The target is a DNA-binding MarR family transcriptional regulator from Bacillales.

Target sequence: MMEFSHDEFISLVIHQTDLKLTSCVKSLLAPFDVTPEQNLVLMEVHKRGGLTQNEIAERLKKDKTNIARMVCQLEQKGFIHRQVDPVDRRSLNVHLTSRGEELRNQTRLVAEDFTQAICSGLTKEQLEQFRMVLATLCDNAHAAVLVSTDKSE

Starting binder sequence: GMTPEEKFEEWFAEKIEIDDDDEDAIFNIANYYMGMMVADGQYDYDDDEEMDAALAEALRVTRRLAREQNQ

Modelled complex:
């Protein structure tokens, strides 16, 4: 079987696409006084109230110091509040405020419209195949790292 | 009125019992205090470097209180 030299730059293509999409989302979110990353935090808190900052960091696969900063910024903007856990007072749970709920509803509509626009001309089958390709790339990347880290035995 | 630091120290003394090497608990409690300092206007929440400094100061105070509690 012939060896394939993919270019190899599929990860770069994905990265550049993400940068362009994120830039577009940033422009669309500018009127709402949140960054794209802050909006991801709001989405996670909406899915399940009462998450700790560490749980938010785990769900978003982001550094906990970055999450701590964003949670504090969102609290100062009035979109979330933190509540001491009534059972474990060392835990702080994150909840949306009424303003945060309103904002999330508005940004959800923006995200839905944007998703429809960028998916224009694509079929459900193309999108499903694309999701499977991305999942495979993620699994292969993870496996490659595990093989590399296990070599030194 | 009490300063944010005085409020936090009183709350910590009344409500918190924690080992001074429990880093996860210290981080979570420090984040609560960071929010109090930022709400008081001590740091510009739109400046990421100031927010990192606020967290560092909150960690410093929280670790000190935990050590004092364990003496």
């Amino acid at each position: 079987m012939m060896e394939f030299s993919h270019d190899e730059f599929i990860s770069l293509v994905i990265h550049q696409t993400d940068l362009k999409l994120t830039s577009c989302v940033k422009s669309l979110l500018a009127p709402f006084d949140v960054t794209p990353e802050q909006n991801l935090v709001l989405m996670e808190v909406h899915k399940r109230g009462g998450l700790t900052q560490n749980e938010i960091a785990e769900r978003l696969k982001k550094d906990k110091t970055n999450i701590a900063r964003m949670v504090c910024q969102l609290e100062q903007k009035g979109f979330i509040h933190r509540q001491v856990d009534p059972v474990d007072r060392r835990s702080l749970n994150v909840h949306l405020t009424s303003r945060g709920e309103e904002l999330r509803n508005q940004t959800r509509l923006v995200a839905e419209d944007f998703t429809q626009a960028i998916c224009s001309g694509l079929t459900k089958e193309q999108l499903e195949q694309f999701r499977m390709v991305l999942a495979t790339l993620c699994d292969n990347a993870h496996a490659a790292v595990l093989v590399s880290t296990d070599k030194s035995e | 009125g009490m300063t944010p630091e005085e409020k936090f120290e009183e709350w910590f003394a009344e409500k918190i019992e924690i080992d001074d090497d429990d880093e996860d608990a210290i981080f979570n409690i420090a984040n609560y205090y960071m929010g109090m300092m930022v709400a008081d206007g001590q740091y510009d929440y739109d400046d990421d470097e100031e927010m990192d400094a606020a967290l560092a100061e909150a960690l410093r105070v929280t670790r000190r209180l935990a050590r004092e509690q364990n003496q």

All structures and effects on binding below are computed predictions, presumably reasonable but not measured.

## Trial 1: A53E

A53E is predicted to leave the binder about as good as before. Neither alanine nor glutamate makes a lasting target contact from this spot in helix 3, which probably explains why the added charge matters little. The starting design remains the current lead.

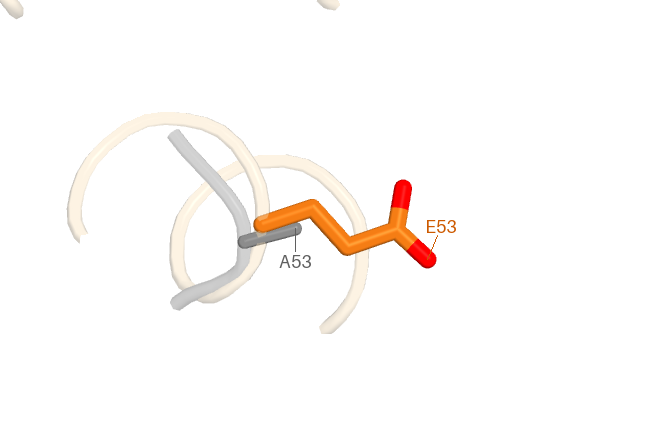
Binder substitution A53E, with the old side chain gray and the new one orange; target residues, blue in these close-ups, are too distant to appear here. These views use one predicted model apiece and draw its polar contacts as dashes; only those that persist from model to model count as bonds in the text.

## Trial 2: I18M

Set against the current lead, the I18M variant shows superior predicted binding. Both side chains rest against target R90 from the loop between helices 1 and 2. The gains lie nearby: binder E14 and K15 form backbone hydrogen bonds to target R89, and binder I16 meets target V84. Flexible, unbranched methionine may let the loop settle better against the target. I18M is carried forward.

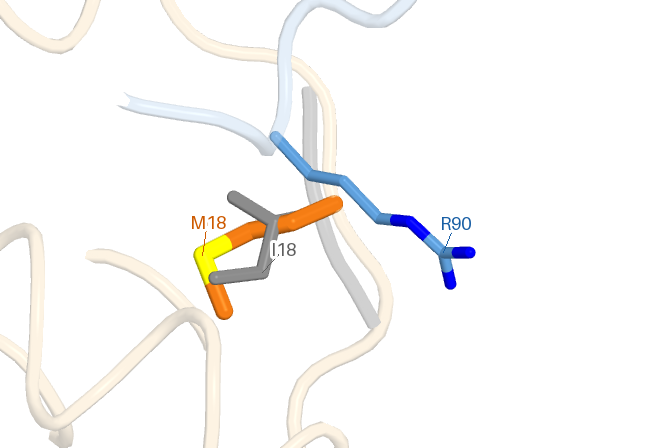
I18M beside target R90, with the old binder laid onto the new pose.

## Trial 3: N28T

Variant N28T behaves as a compromised binder in the prediction. In helix 2, asparagine lightly brushes target T52, Q53, N54 and L92, whereas threonine presses on L92 alone. A shorter, branched side chain may suit this largely polar patch less well, although the original contacts are faint. N28 stays.

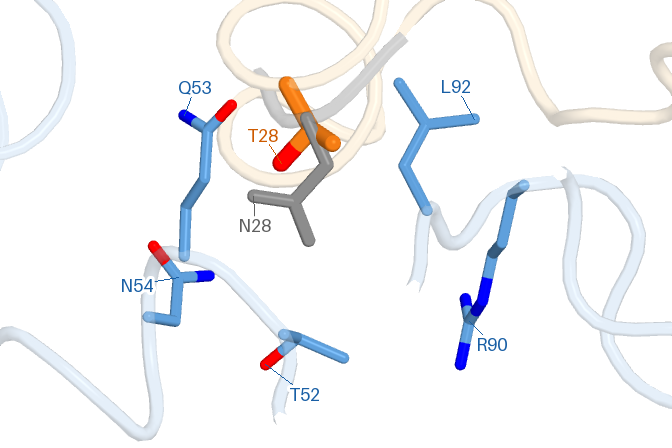
N28T among target T52, Q53, N54, R90 and L92.

## Trial 4: E17D

The predicted effect of E17D on binding is detrimental. The loop glutamate holds target R89 through a salt bridge and a hydrogen bond between backbones; the shorter aspartate loses both and only grazes target R90. Binder E14 and K15 also lose their backbone bonds to R89, and the positive charge of K15 ends up near that arginine. The cost plausibly comes from this wider loosening of the loop. The substitution is dropped.

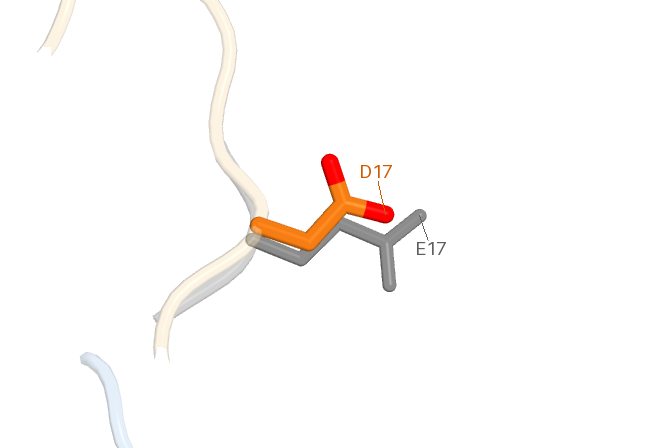
E17D with the old binder laid onto the new pose and no target residue near enough to draw.

## Trial 5: D48W

D48W leaves a much weaker binder by prediction. The helix 3 aspartate lies against target R69 and forms a salt bridge with it, while tryptophan hardly engages it. Farther off, binder W11 loses target L92, and binder E14 and K15 lose their bonds to target R89. The bulky ring may shift how the whole binder sits, with costs beyond the missing charge pair. D48 is retained.

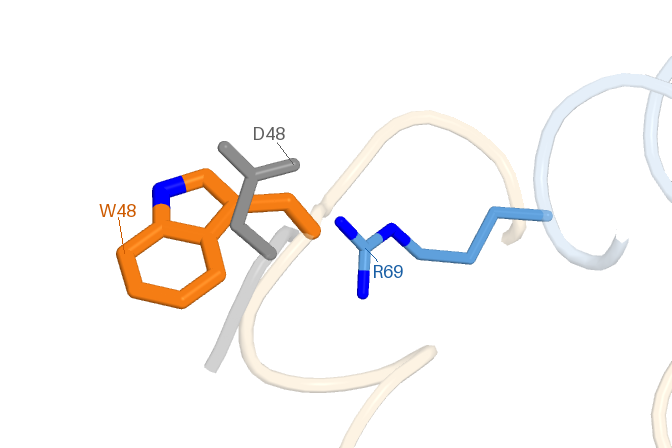
D48W next to target R69.

## Trial 6: I29E

Compared with the current lead, the I29E variant has far inferior modelled binding. Isoleucine in helix 2 only skims target R90 and L92. Glutamate gains a salt bridge to target R89, but binder W11 leaves target V84 and L92 for R89, and binder E14 loses its backbone bond. The new charge seems to disrupt a hydrophobic arrangement worth more than the salt bridge. I29 stays.

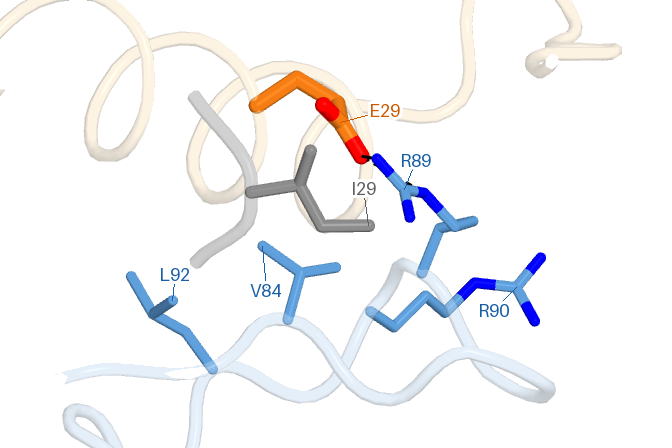
I29E with target V84, R89, R90 and L92.

## Trial 7: N31S

Variant N31S is predicted to act as an improved binder. In helix 2, serine keeps the side-chain hydrogen bonds to target Q53 and R82 and the backbone bond to R82, while shedding asparagine's close contact with target Q53 and A68. This suggests a tight site, where a smaller residue makes the same polar links with less crowding. N31S joins I18M in the current lead.

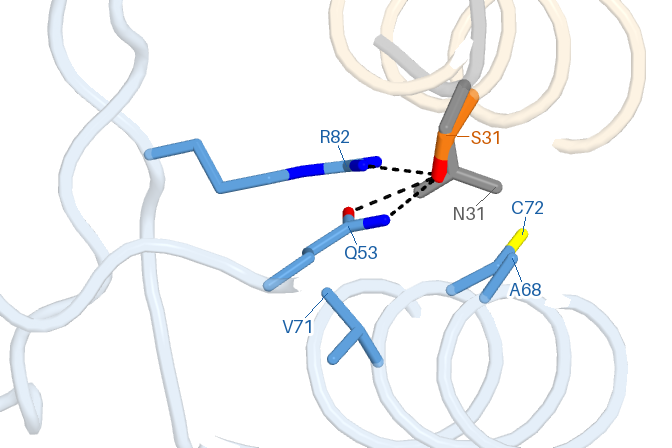
N31S surrounded by target Q53, A68, V71, C72 and R82.

## Trial 8: S31A

The computed effect of S31A on binding is unfavorable. Alanine keeps the backbone bond to target R82 but lacks the hydroxyl that bonds to target Q53 and R82. Elsewhere, binder W11 loses target L92 and binder I16 moves from target V84 to R89. Small size alone is apparently insufficient, and S31 is kept.

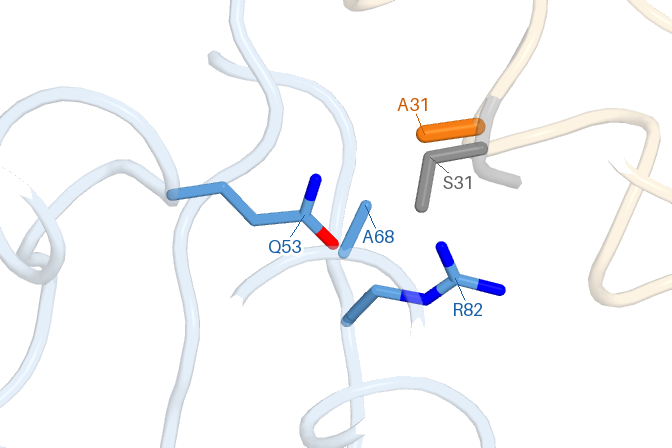
S31A with target Q53, A68 and R82.

## Trial 9: E17D

E17D, now made in a binder carrying S31, leaves predicted binding about the same. Aspartate again gives up the salt bridge to target R89, but this time its backbone stays bonded to that of R89. The only loss elsewhere is the packing of binder D48 against target R69. Together with trial 4, this suggests that the loop's backbone bonds matter more than its salt bridge. E17 remains.

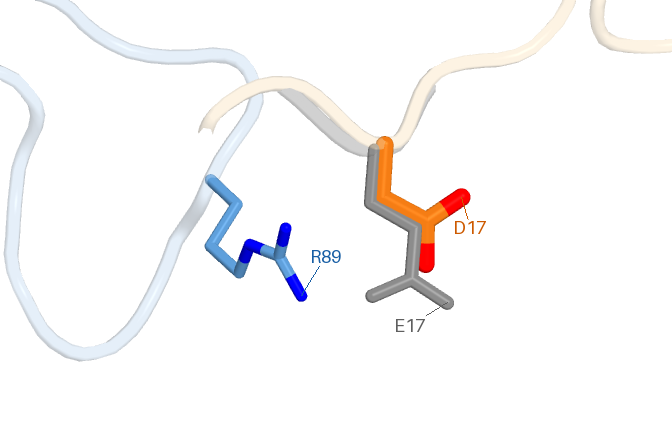
E17D beside target R89.

## Trial 10: M34Y

Set against the current lead, the M34Y variant is computed to bind less well. Methionine in helix 2 sits on target A68 and C72; tyrosine keeps both and adds target R69. However, binder W11 loses target L92, and the backbone bonds from binder E14 and K15 to target R89 disappear. The rigid ring may gain local contact at the expense of the overall fit. M34 stays.

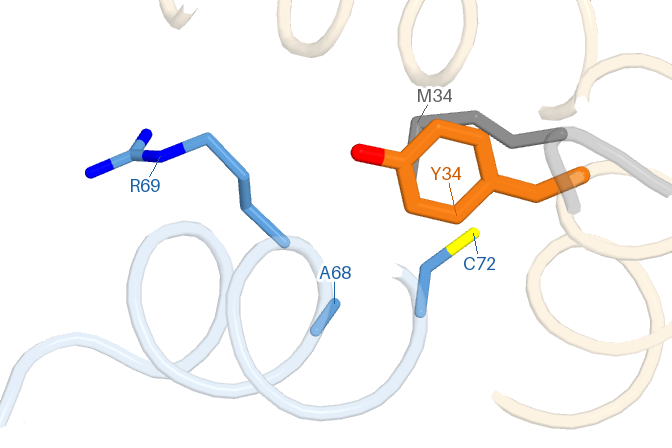
M34Y against target A68, R69 and C72.

## Trial 11: S31V

Variant S31V is modelled as a severely compromised binder. Valine presses against target Q53 and A68 and retains the backbone bond to target R82, but its side chain cannot hydrogen-bond. Binder E14 and K15 also lose their backbone bonds to target R89. Branched, nonpolar bulk probably adds crowding to the loss of the hydroxyl. The current lead keeps serine.

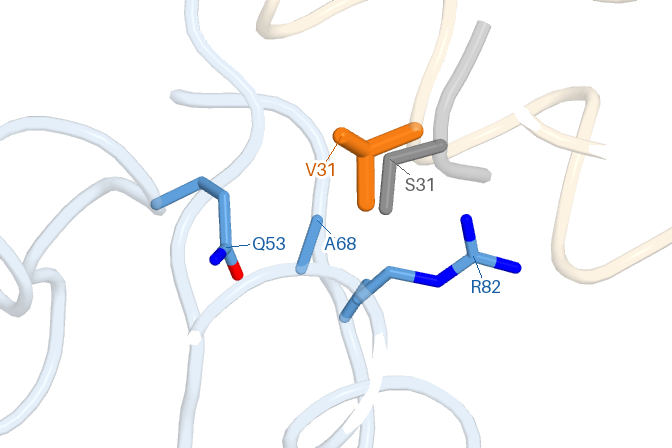
S31V with target Q53, A68 and R82.

## Trial 12: M18Y

The expected effect of M18Y on binding is detrimental. In the current lead, the loop methionine makes only glancing contact with target R90, and tyrosine has no stable partner on the target. New contacts appear elsewhere, including binder Y45 with target K77 and binder L55 with target T65, but the E14 and K15 bonds to target R89 that arrived with methionine are lost. Position 18 thus seems to act through loop shape. M18 is retained.

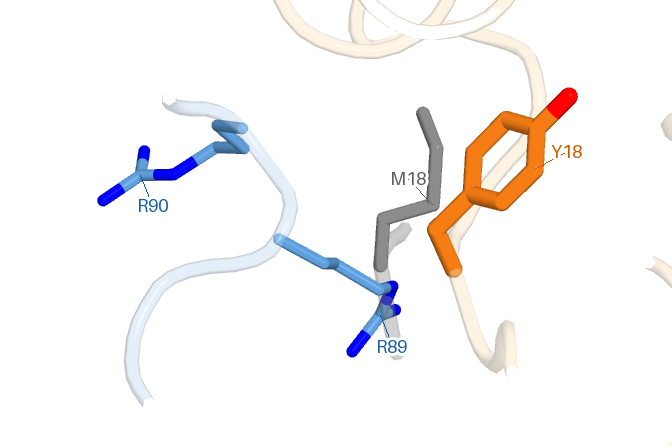
M18Y near target R89 and R90.

## Trial 13: M51L

M51L leaves a binder of roughly equal predicted strength. From helix 3, leucine keeps the contact with target R69 and exchanges target C72 for Q73. Binder A25 loses touch with target R90, and binder D48 loses its salt bridge to R69, without evident cost. Either medium-sized hydrophobic residue appears to serve, and M51 stays.

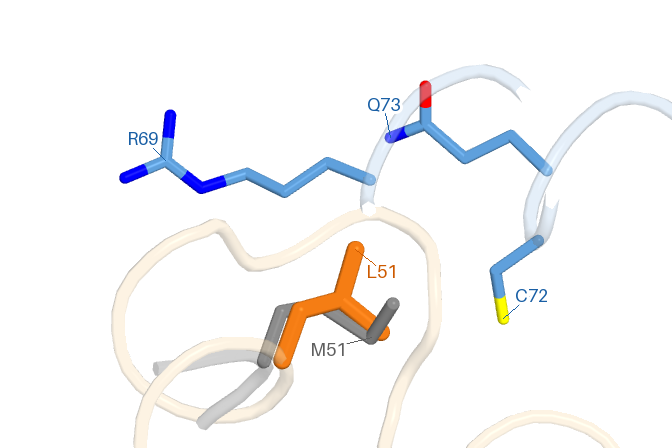
M51L with target R69, C72 and Q73.

## Trial 14: S31I

Compared with the current lead, the S31I variant shows far inferior predicted binding. Like valine, isoleucine keeps the backbone bond to target R82 and replaces serine's side-chain hydrogen bonds with packing against target Q53 and A68. Binder W11 and I16 lose target L92 and V84, respectively. This reinforces the inference that the site is tight and polar. The substitution is dropped.

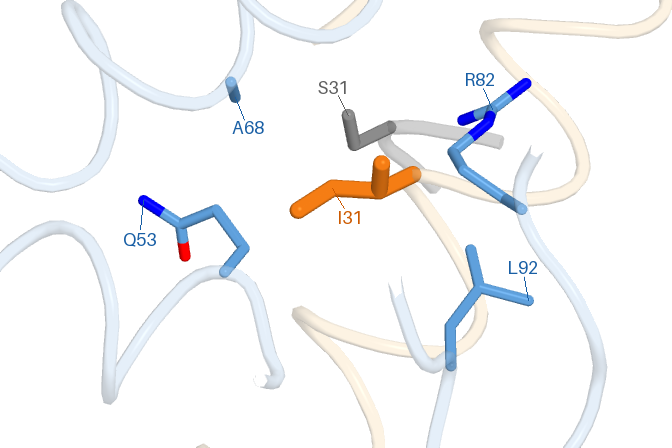
S31I among target Q53, A68, R82 and L92.

## Trial 15: E14D

Variant E14D is predicted to bind much like the current lead. This helix 1 residue bonds to target R89 through the backbone, and aspartate preserves that link, so side-chain length probably matters little. Binder A25 loses contact with target R90 with no apparent penalty. E14 is kept.

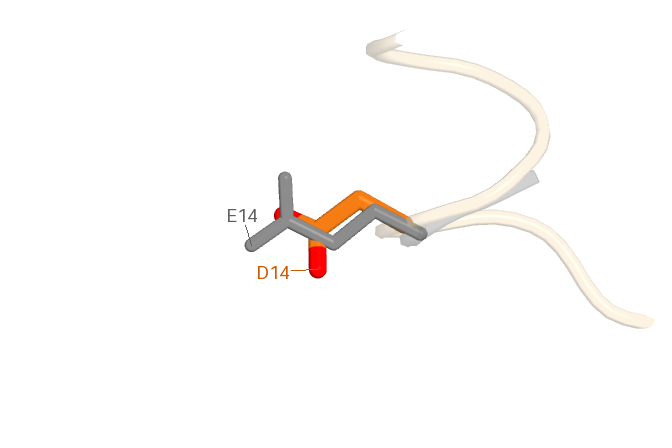
E14D, with no target residue close enough to show.

## Trial 16: D48K

The modelled effect of D48K on binding is about neutral. Lysine scarcely reaches target R69, the salt bridges to it from binder D48 and D52 vanish, and binder G35 loses its backbone bond to target Q76. The contacts do not explain why this is tolerated. The result does suggest that tryptophan's penalty here owes more to its shape than to the lost charge. D48 stays.

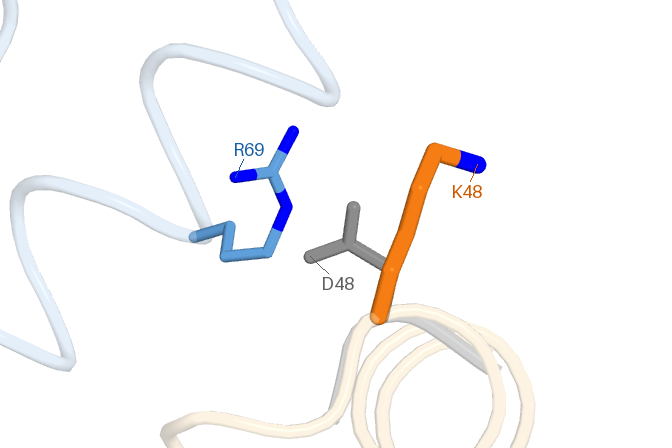
D48K next to target R69.

## The final design and what the predictions favor

The best design carries I18M and N31S. It is predicted to bind far better than the starting design, and its interface is modelled with confidence.

Final binder sequence: GMTPEEKFEEWFAEKIEMDDDDEDAIFNIASYYMGMMVADGQYDYDDDEEMDAALAEALRVTRRLAREQNQ

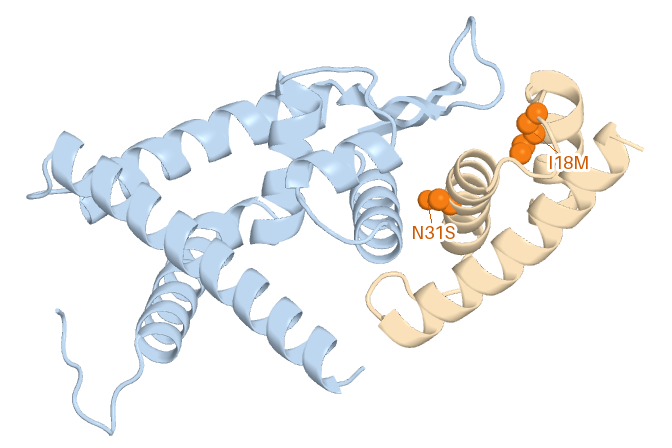
The whole final complex, with the target pale blue, the binder pale orange and the side chains changed by I18M and N31S as orange spheres.

The predictions favor a small hydrogen-bonding residue at binder position 31, facing target Q53 and R82. Serine does better than asparagine or alanine, and far better than valine or isoleucine. They also favor methionine at binder position 18, apparently because it helps the backbone of binder E14, K15 and E17 engage target R89. Most of the poorer variants lose part of that network.

Hydrophobic and aromatic binder residues supply much of the remaining modelled interface: W11, I16 and Y32 over target V84 and L92, and F27, M34, V38, Y45 and M51 along the target helix from K64 to Q76. Of these, only positions 34 and 51 are varied, with methionine preferred to tyrosine at 34 and leucine tolerated at 51.

Although the target site is rich in arginine, the predictions put fit ahead of individual salt bridges. In the binder, they disfavor large aromatics at 18, 34 and 48, threonine at 28, glutamate in place of hydrophobic I29, and nonpolar side chains at 31.